# Changing a nanobody against a DNA-binding protein from Bacilli

The target, a DNA-binding protein from Bacilli or one domain of it: MKFELEASDLEKITNDVIANVSAALIPKIEEMFMVISSQDELLTKKQVYENILKCTAATADELYFNRPDFPTLDLPSLPGVPRQHKRYSRKAVEAWIAANTKGRP

The starting nanobody: QVQLVESGGGLVQAGGSLRLSCAASRSDFRIVEMGWYRQAPGKQRELVADILRGGGATYADSVKGRFTIARDNAKNTAYLQMNSLKPEDTAVYYCNAIIYRGSLGALWGQGTQVTVSS

Modelled complex:
């Protein structure tokens, strides 16, 4: 016995699956993006030089922050919010340090 | 639909202390930063303090050492402890939150008056 579906049945099933998957996936995609965004930590300049680089602000400026390749997080300007201090991604700073540490494979 | 609810302002004598609180009415957004700005009559709104989700804080030079910002992420609430208040601290204090939901946005409280008498 052969199971066969009419083209209109397949189209309806396909559209229902797409609609149900979309309704379930859109909130999950937004949730996953928020989780991904939260798996990194935003840092102030002070946290970077005190807690990661373990040096004074002056040393950090000279050796790290003034380098054009040192990572900063460029957040877009928001209406009504005065210009913010620079922010730093912990993961980006740590990756930069790893890439700039001699003797690493 | 999300609101920032501020409390703790008022009148205080110079040298006194106040504690401001700011809570988001919902918790289904990621709050990237919370903080306070202030605006005295005839002046531009200026940052007083902000705090990142991980606890990194930034202070205006004029309040450094006197004000402390803290954050309770579970309650989506920020606190500003204001010690050794001076008449020049008199202003309307606005809570601010930078939120992320597909894009960055800003929420503002309605403002609370802080008045420091000499």
């Amino acid at each position: 016995m052969k199971f066969e579906l009419e083209a209109s049945d397949l189209e309806k099933i396909t559209n229902d699956v797409i609609a149900n998957v979309s309704a379930a996936l859109i909130p999950k995609i937004e949730e996953m993006f928020m989780v991904i965004s939260s798996q990194d930590e935003l840092l102030t300049k002070k946290q970077v030089y005190e807690n990661i680089l373990k040096c004074t602000a002056a040393t950090a400026d000279e050796l790290y922050f003034n380098r054009p390749d040192f990572p900063t997080l460029d957040l877009p300007s928001l209406p009504g919010v005065p210009r913010q201090h620079k922010r730093y991604s912990r993961k980006a700073v740590e990756a930069w340090i790893a890439a700039n540490t001699k003797g690493r494979p | 639909q999300v609101q920032l609810v501020e409390s703790g302002g008022g009148l205080v004598q110079a040298g006194g202390s106040l504690r401001l609180s700011c809570a988001a009415s919902r918790s289904d957004f990621r709050i990237v930063e919370m903080g306070w700005y202030r605006q005295a009559p005839g002046k531009q709104r200026e940052l007083v303090a902000d705090i990142l989700r991980g606890g990194g804080a930034t202070y205006a030079d004029s309040v450094k050492g006197r004000f402390t910002i803290a954050r309770d992420n579970a309650k989506n609430t920020a606190y500003l402890q204001m010690n050794s208040l001076k008449p020049e601290d008199t202003a309307v204090y606005y809570c601010n939150a930078i939120i992320y939901r597909g894009s960055l946005g800003a929420l503002w409280g309605q403002g609370t008056q802080v008045t420091v008498s000499s």

The starting site combined hydrophobic target residues, including L42, L43, L75, P76, L78 and V81, with the charged R87. The binder met it with all three CDRs and part of its framework. Numbering runs sequentially along each chain, without an antibody scheme.

Every structure and binding effect here was computed, and nothing was measured. Each round was compared with the incumbent, the best design up to that point.

## Round 1: G54N

Binder G54, in CDR2, only grazed target E41. Changing it to asparagine gave a better predicted binder, which became the incumbent.

N54 hydrogen-bonded to target E41, Q47 and the L42 backbone, while binder E33 gained a salt bridge to target R83. A short amide can both donate and accept hydrogen bonds, which probably suited this polar spot.

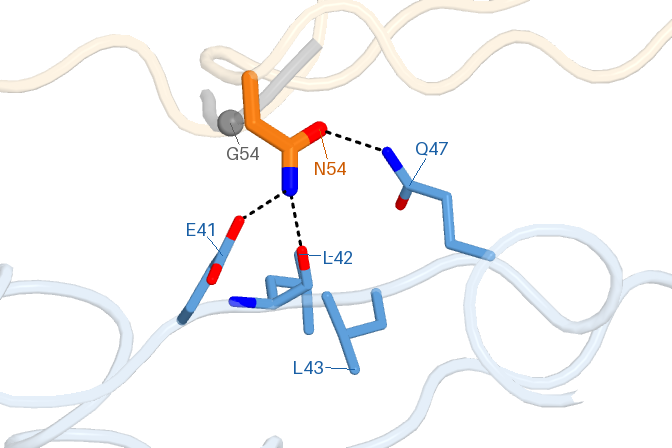
G54N beside target E41, L42, L43 and Q47, with the old side chain gray, the new one orange and target residues blue. Throughout, dashed lines are the polar contacts of just the one model drawn; the discussion ignores those that don't recur across predictions.

## Round 2: D50W and L52Y

In CDR2, D50 formed a salt bridge with target R87, and L52 lay against target L42, L43, T44 and R87. With both turned into aromatics, the design was far less likely to bind, by the model.

It could not be placed reliably on the target. Lost charge pairing and crowding are both plausible causes.

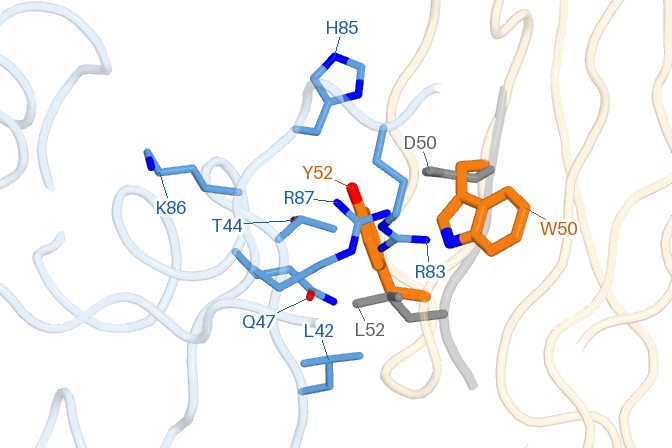
D50W and L52Y laid onto the earlier pose, near target L42, T44, H85 and R87.

## Round 3: N54Y and Y100L

Binder N54 held its hydrogen bonds to target E41, Q47 and L42, and Y100 in CDR3 rested on target I36. Swapping in tyrosine and leucine, respectively, is expected to hurt badly.

No dependable binding mode emerged. Tyrosine probably could not reproduce the short amide's bonds, although Y100L may have contributed.

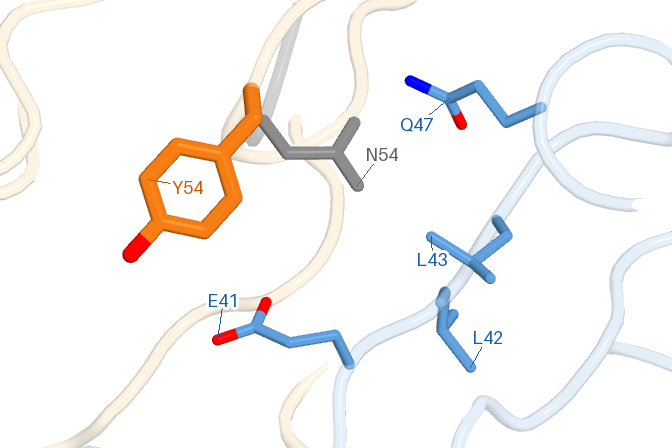
N54Y beside target E41, L42, L43 and Q47.

## Round 4: A57V

A57 in CDR2 had only a glancing contact with target T44. With valine there, the modelled interaction got weaker, and the incumbent stayed.

V57 touched T44 just as lightly, so the contacts do not explain the loss.

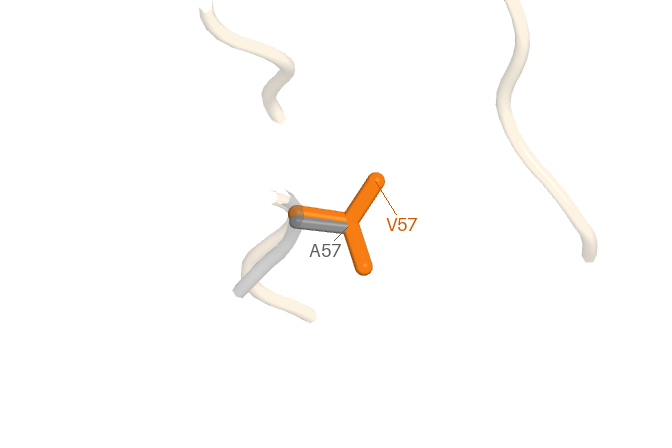
A57V, with no target residue close enough to be drawn.

## Round 5: L52W

This round changed only binder L52, which was nestled against target L42, L43, T44 and R87. The tryptophan version was a much poorer predicted binder.

The model found no convincing pose. Here the loss belongs to a single change, and the likely reason is that an indole ring is too large for the space leucine filled.

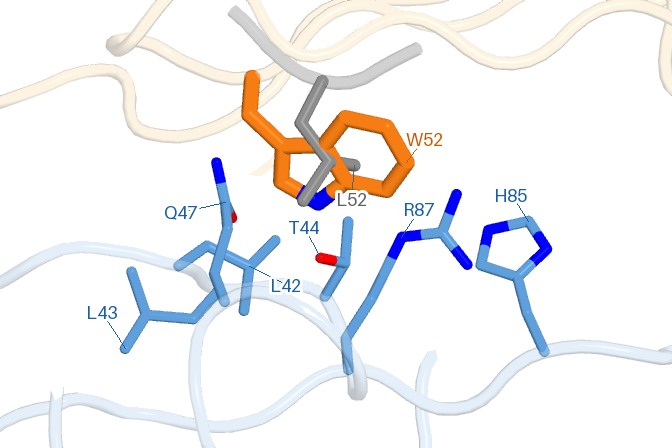
L52W among target L42, L43, T44 and R87.

## Round 6: E33G and G56D

E33 in CDR1 formed salt bridges with target R83 and R87, while G56 in CDR2 brushed target T44 and Q47. Together, the changes to glycine and aspartate are expected to hurt severely, and neither was kept.

The complex was too uncertain to interpret. Removing the side chain at 33 may have left a gap, or aspartate may have fitted poorly where glycine had been.

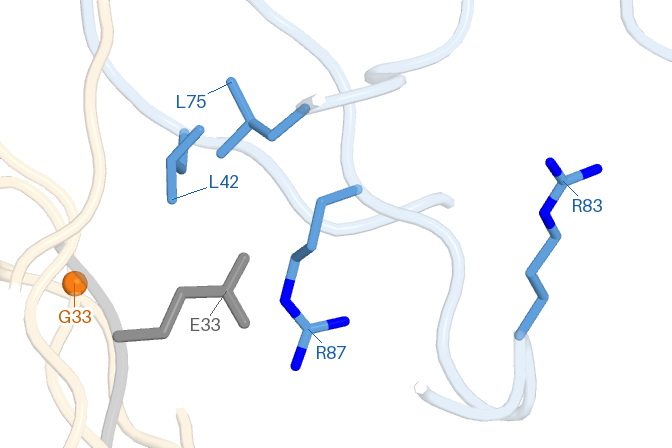
E33G near target L42, L75, R83 and R87.

## Round 7: N54R and L104Y

Arginine replaced binder N54, the hydrogen-bonding partner of target E41, Q47 and L42. Tyrosine replaced CDR3's L104, which leaned on target I36 and P76. By the model, this pair was less likely to bind than the incumbent.

The pose shifted. R54 lay against target E41 without the old hydrogen bonds and came near the like charge of target R90. Y104 hydrogen-bonded to target D40 and touched L42, L73 and L75, while binder R30 moved from target I36 and S38 to Q39 and E41. The new contacts apparently did not repay those lost.

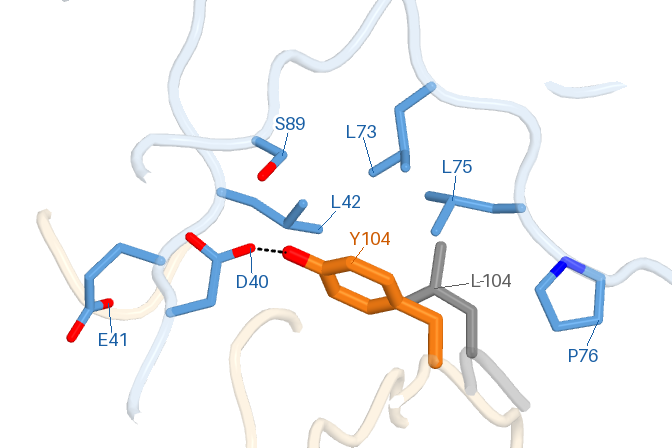
L104Y with the old binder laid onto the new pose, near target D40, L42, L73 and L75.

## Round 8: L52Y and I98K

Binder L52 sat against target L42, L43, T44 and R87, and I98 in CDR3 touched target L78 and V81. Tyrosine and lysine at these positions made the modelled interaction far weaker.

No trustworthy pose remained. Either change could be responsible, since one added bulk at 52 and the other put a charge beside hydrophobic residues.

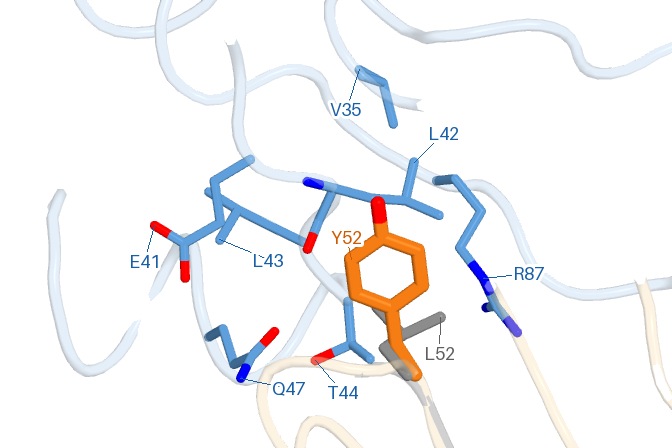
L52Y laid onto the earlier pose, near target L42, L43, T44 and R87.

## Round 9: Y100V and G105Q

Within CDR3, Y100 rested on target I36 and G105 skimmed target L78. The design with valine and glutamine was more likely to bind, by the model, and took over as incumbent.

V100 only grazed target I36, and Q105 only grazed P76. Elsewhere, binder R30 gained a hydrogen bond to the target V35 backbone, Y37 moved from target P82 to V81, and W108 reached target L78. Binder I98 lost target L78 and V81. The gain may reflect this resettling, and neither change can be credited alone.

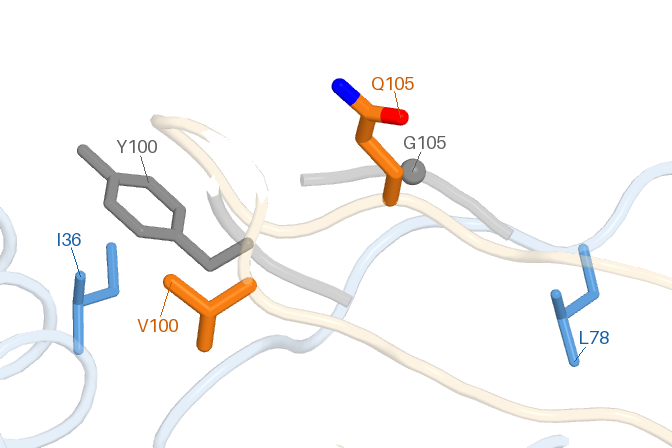
Y100V and G105Q with target I36 and L78.

## Round 10: R30P and L104V

R30 in CDR1 lay against target S38, hydrogen-bonding to it and to the backbone of V35 and I36. Binder L104 touched target M32, I36 and P76. Proline at 30 with valine at 104 yielded a poorer predicted binder.

P30 made no lasting contact, and V104 kept only target P76. Proline cannot donate arginine's hydrogen bonds and valine has less reach than leucine, so both probably cost something.

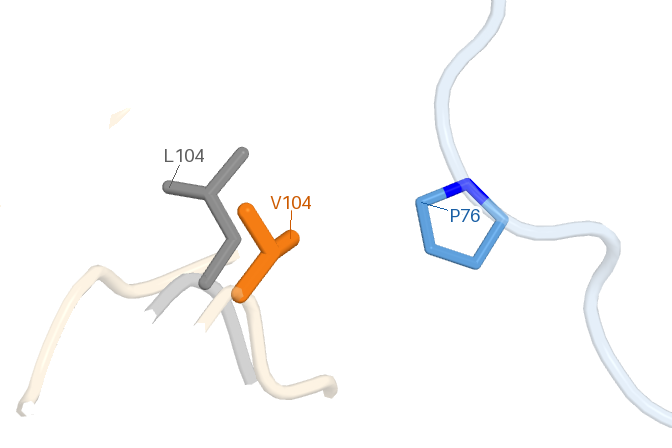
L104V beside target P76, with the old binder laid onto the new pose.

## Round 11: L52T and N54R

Both changes fell in CDR2, where L52 covered target L42, L43, T44 and R87, and N54 bonded to target E41, Q47 and L42. The modelled interaction weakened sharply with threonine and arginine.

The binder had no well-defined placement. Threonine offers less hydrophobic surface than leucine, and arginine had already failed to keep asparagine's bonds in round 7.

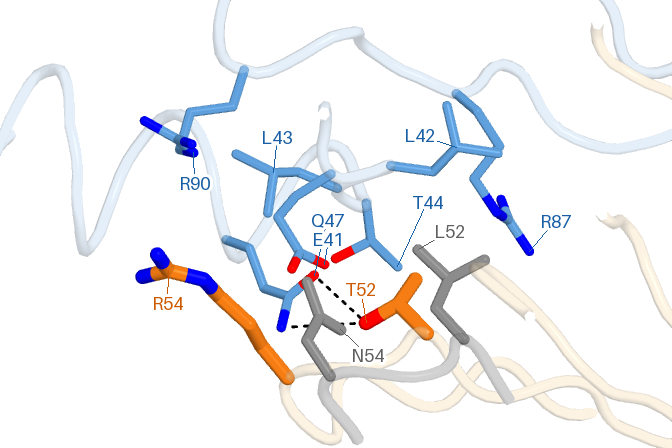
L52T and N54R near target E41, L42, T44, Q47, R87 and R90.

## Round 12: I98F and S103G

In the incumbent's CDR3, I98 touched target P76 and S103 made faint contact with target I36. Changing them to phenylalanine and glycine is expected to help, and both were carried forward.

F98 spread across target L75, P76 and L78, while G103 remained marginal. Binder E33 gained contact with target L75, and V100 settled onto target I36 as L104 left it. The broad ring plausibly covered this hydrophobic patch better, though glycine may also have helped the loop adjust.

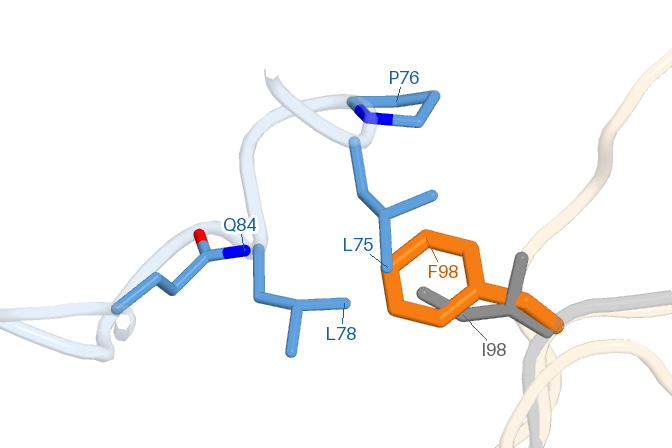
I98F against target L75, P76 and L78.

## Round 13: L52D and L104H

Binder L52, against target L42, L43, T44 and R87, became aspartate. Binder L104, against target M32 and P76, became histidine. The result was much less likely to bind, by the model.

Its pose was unreliable. Both changes put polar groups on largely hydrophobic surfaces, where shedding water would probably be costly.

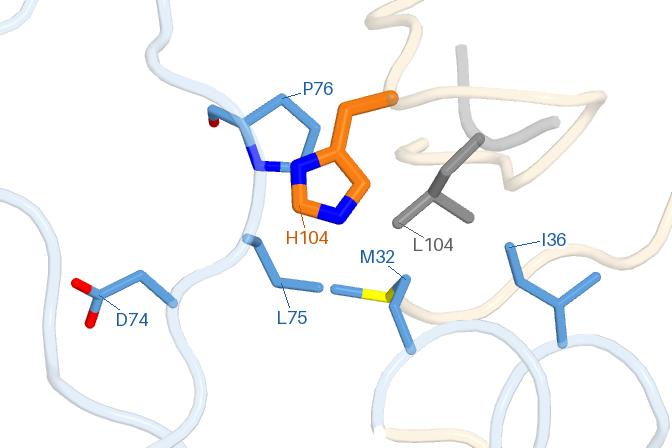
L104H laid onto the earlier pose, near target M32, I36, L75 and P76.

## Round 14: E33I and R53I

Binder E33 touched target L75 and formed a salt bridge with target R87, whereas R53 in CDR2 had no consistent partner. Isoleucine at both positions strengthened the modelled interaction, giving a new incumbent.

I33 lay against target L42 and L75, I53 still made no stable contact, and binder L104 regained target I36. The salt bridge at 33 was therefore dispensable in this design, perhaps because hydrophobic contact replaced it while binder D50 still paired with R87. An indirect effect of R53I cannot be excluded.

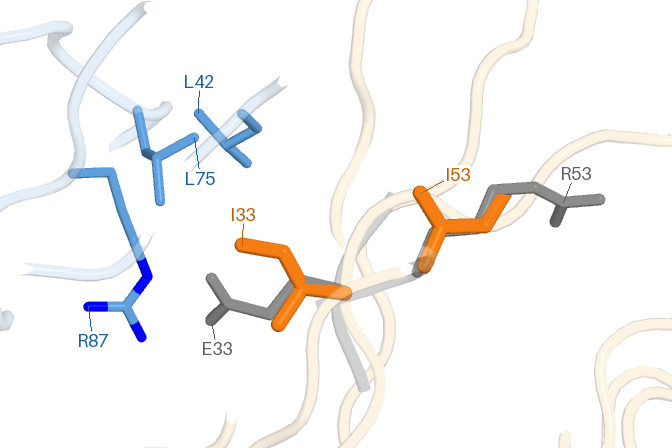
E33I and R53I, with target L42, L75 and R87.

## Round 15: D50W and L104Y

Binder D50 supplied the salt bridge to target R87, and L104 contacted target M32, I36 and P76. Tryptophan and tyrosine in their places made a far poorer predicted binder.

The model could not settle on a complex. Losing the acidic partner of R87 is a reasonable suspect, but L104Y had also accompanied a shifted pose in round 7.

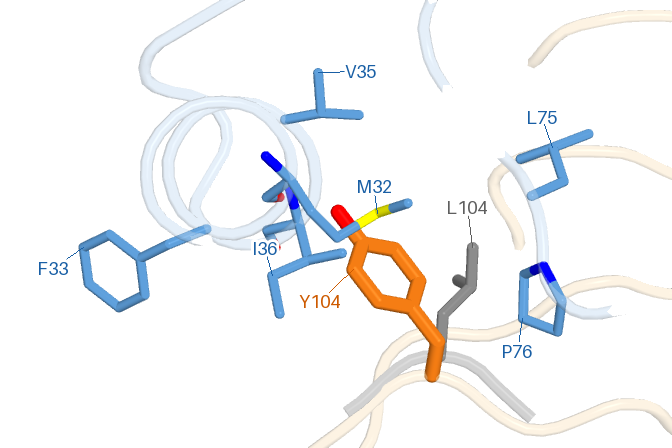
L104Y laid onto the earlier pose, near target M32, I36, L75 and P76.

## Round 16: R30T and I33Y

In CDR1, R30 hydrogen-bonded to target S38 and the V35 and I36 backbone, while I33 sat on target L42 and L75. Threonine and tyrosine here are expected to hurt greatly.

No credible pose was found. Threonine may be too short to reach arginine's partners, and tyrosine too large to lie by the target leucines.

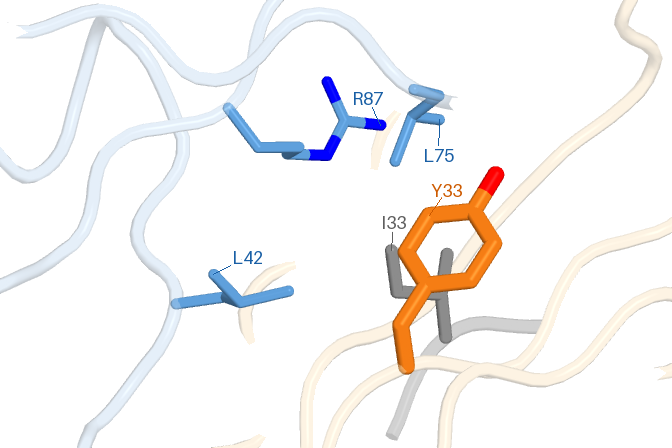
I33Y near target L42, L75 and R87.

## Round 17: N54G and F98I

These changes restored two starting residues. Binder N54 had bonded to target E41, Q47 and L42, and F98 had covered target L75, P76 and L78. The modelled interaction got weaker, so the incumbent stood.

G54 had no persistent contact, I98 kept only target L78, and binder I33 lost target L42 and L75. New contacts from binder Y37 to target P82 and Q84, and from A106 to target L78, apparently did not compensate.

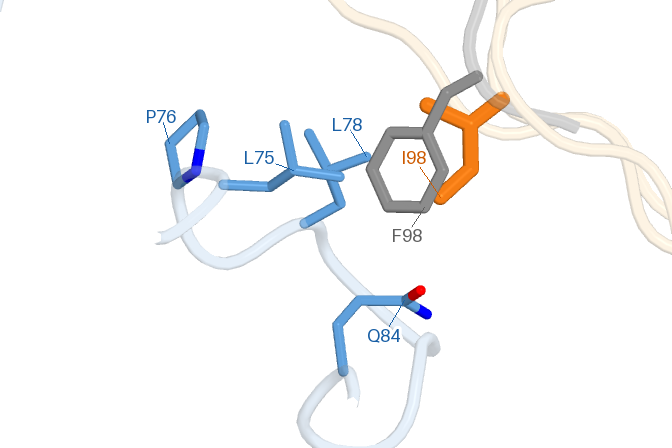
F98I beside target L75, P76 and L78.

## The best design

The round 14 design finished best, carrying E33I, R53I, G54N, I98F, Y100V, S103G and G105Q. It was a far better predicted binder than the start, with a confidently modelled interface.

Its sequence: QVQLVESGGGLVQAGGSLRLSCAASRSDFRIVIMGWYRQAPGKQRELVADILINGGATYADSVKGRFTIARDNAKNTAYLQMNSLKPEDTAVYYCNAFIVRGGLQALWGQGTQVTVSS

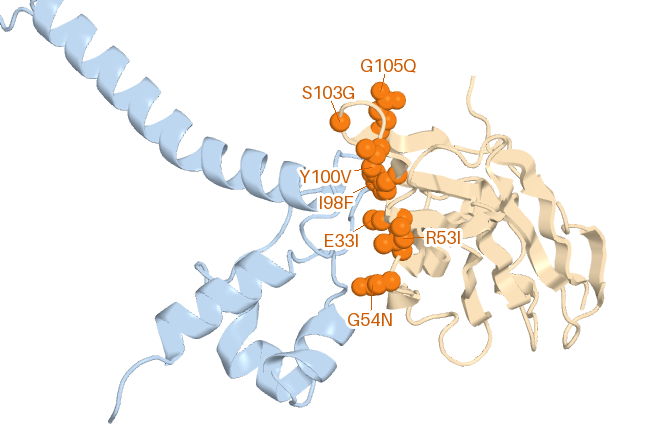
The final complex, with the target pale blue, the binder pale orange and side chains that differ from the start as orange spheres.

## What this target wants

The predictions favor a CDR2 with leucine at 52 against target L42, L43 and T44, and asparagine at 54 bonding to target E41, Q47 and the L42 backbone. Single changes support both choices. They also favor keeping binder D50 opposite target R87, and binder R30 at target V35, I36 and S38, although those positions only changed in pairs.

The remaining contacts were mostly hydrophobic. The favored binder placed I33 on target L42 and L75, F98 on target L75, P76 and L78, V100 on target I36, and L104 on target M32, I36 and P76. Its framework residues Y37 and W108 covered target L78 and V81.

The predictions argue against aromatics at binder positions 33, 50, 52, 54 and 104, polar or charged groups at 52, 98 and 104, arginine at 54 and valine at 57. Most of that evidence came from paired changes. Among the residues tried, the model favored mid-sized aliphatic side chains on the hydrophobic patches, a phenyl ring at 98, and hydrogen-bonding groups of the right length beside them.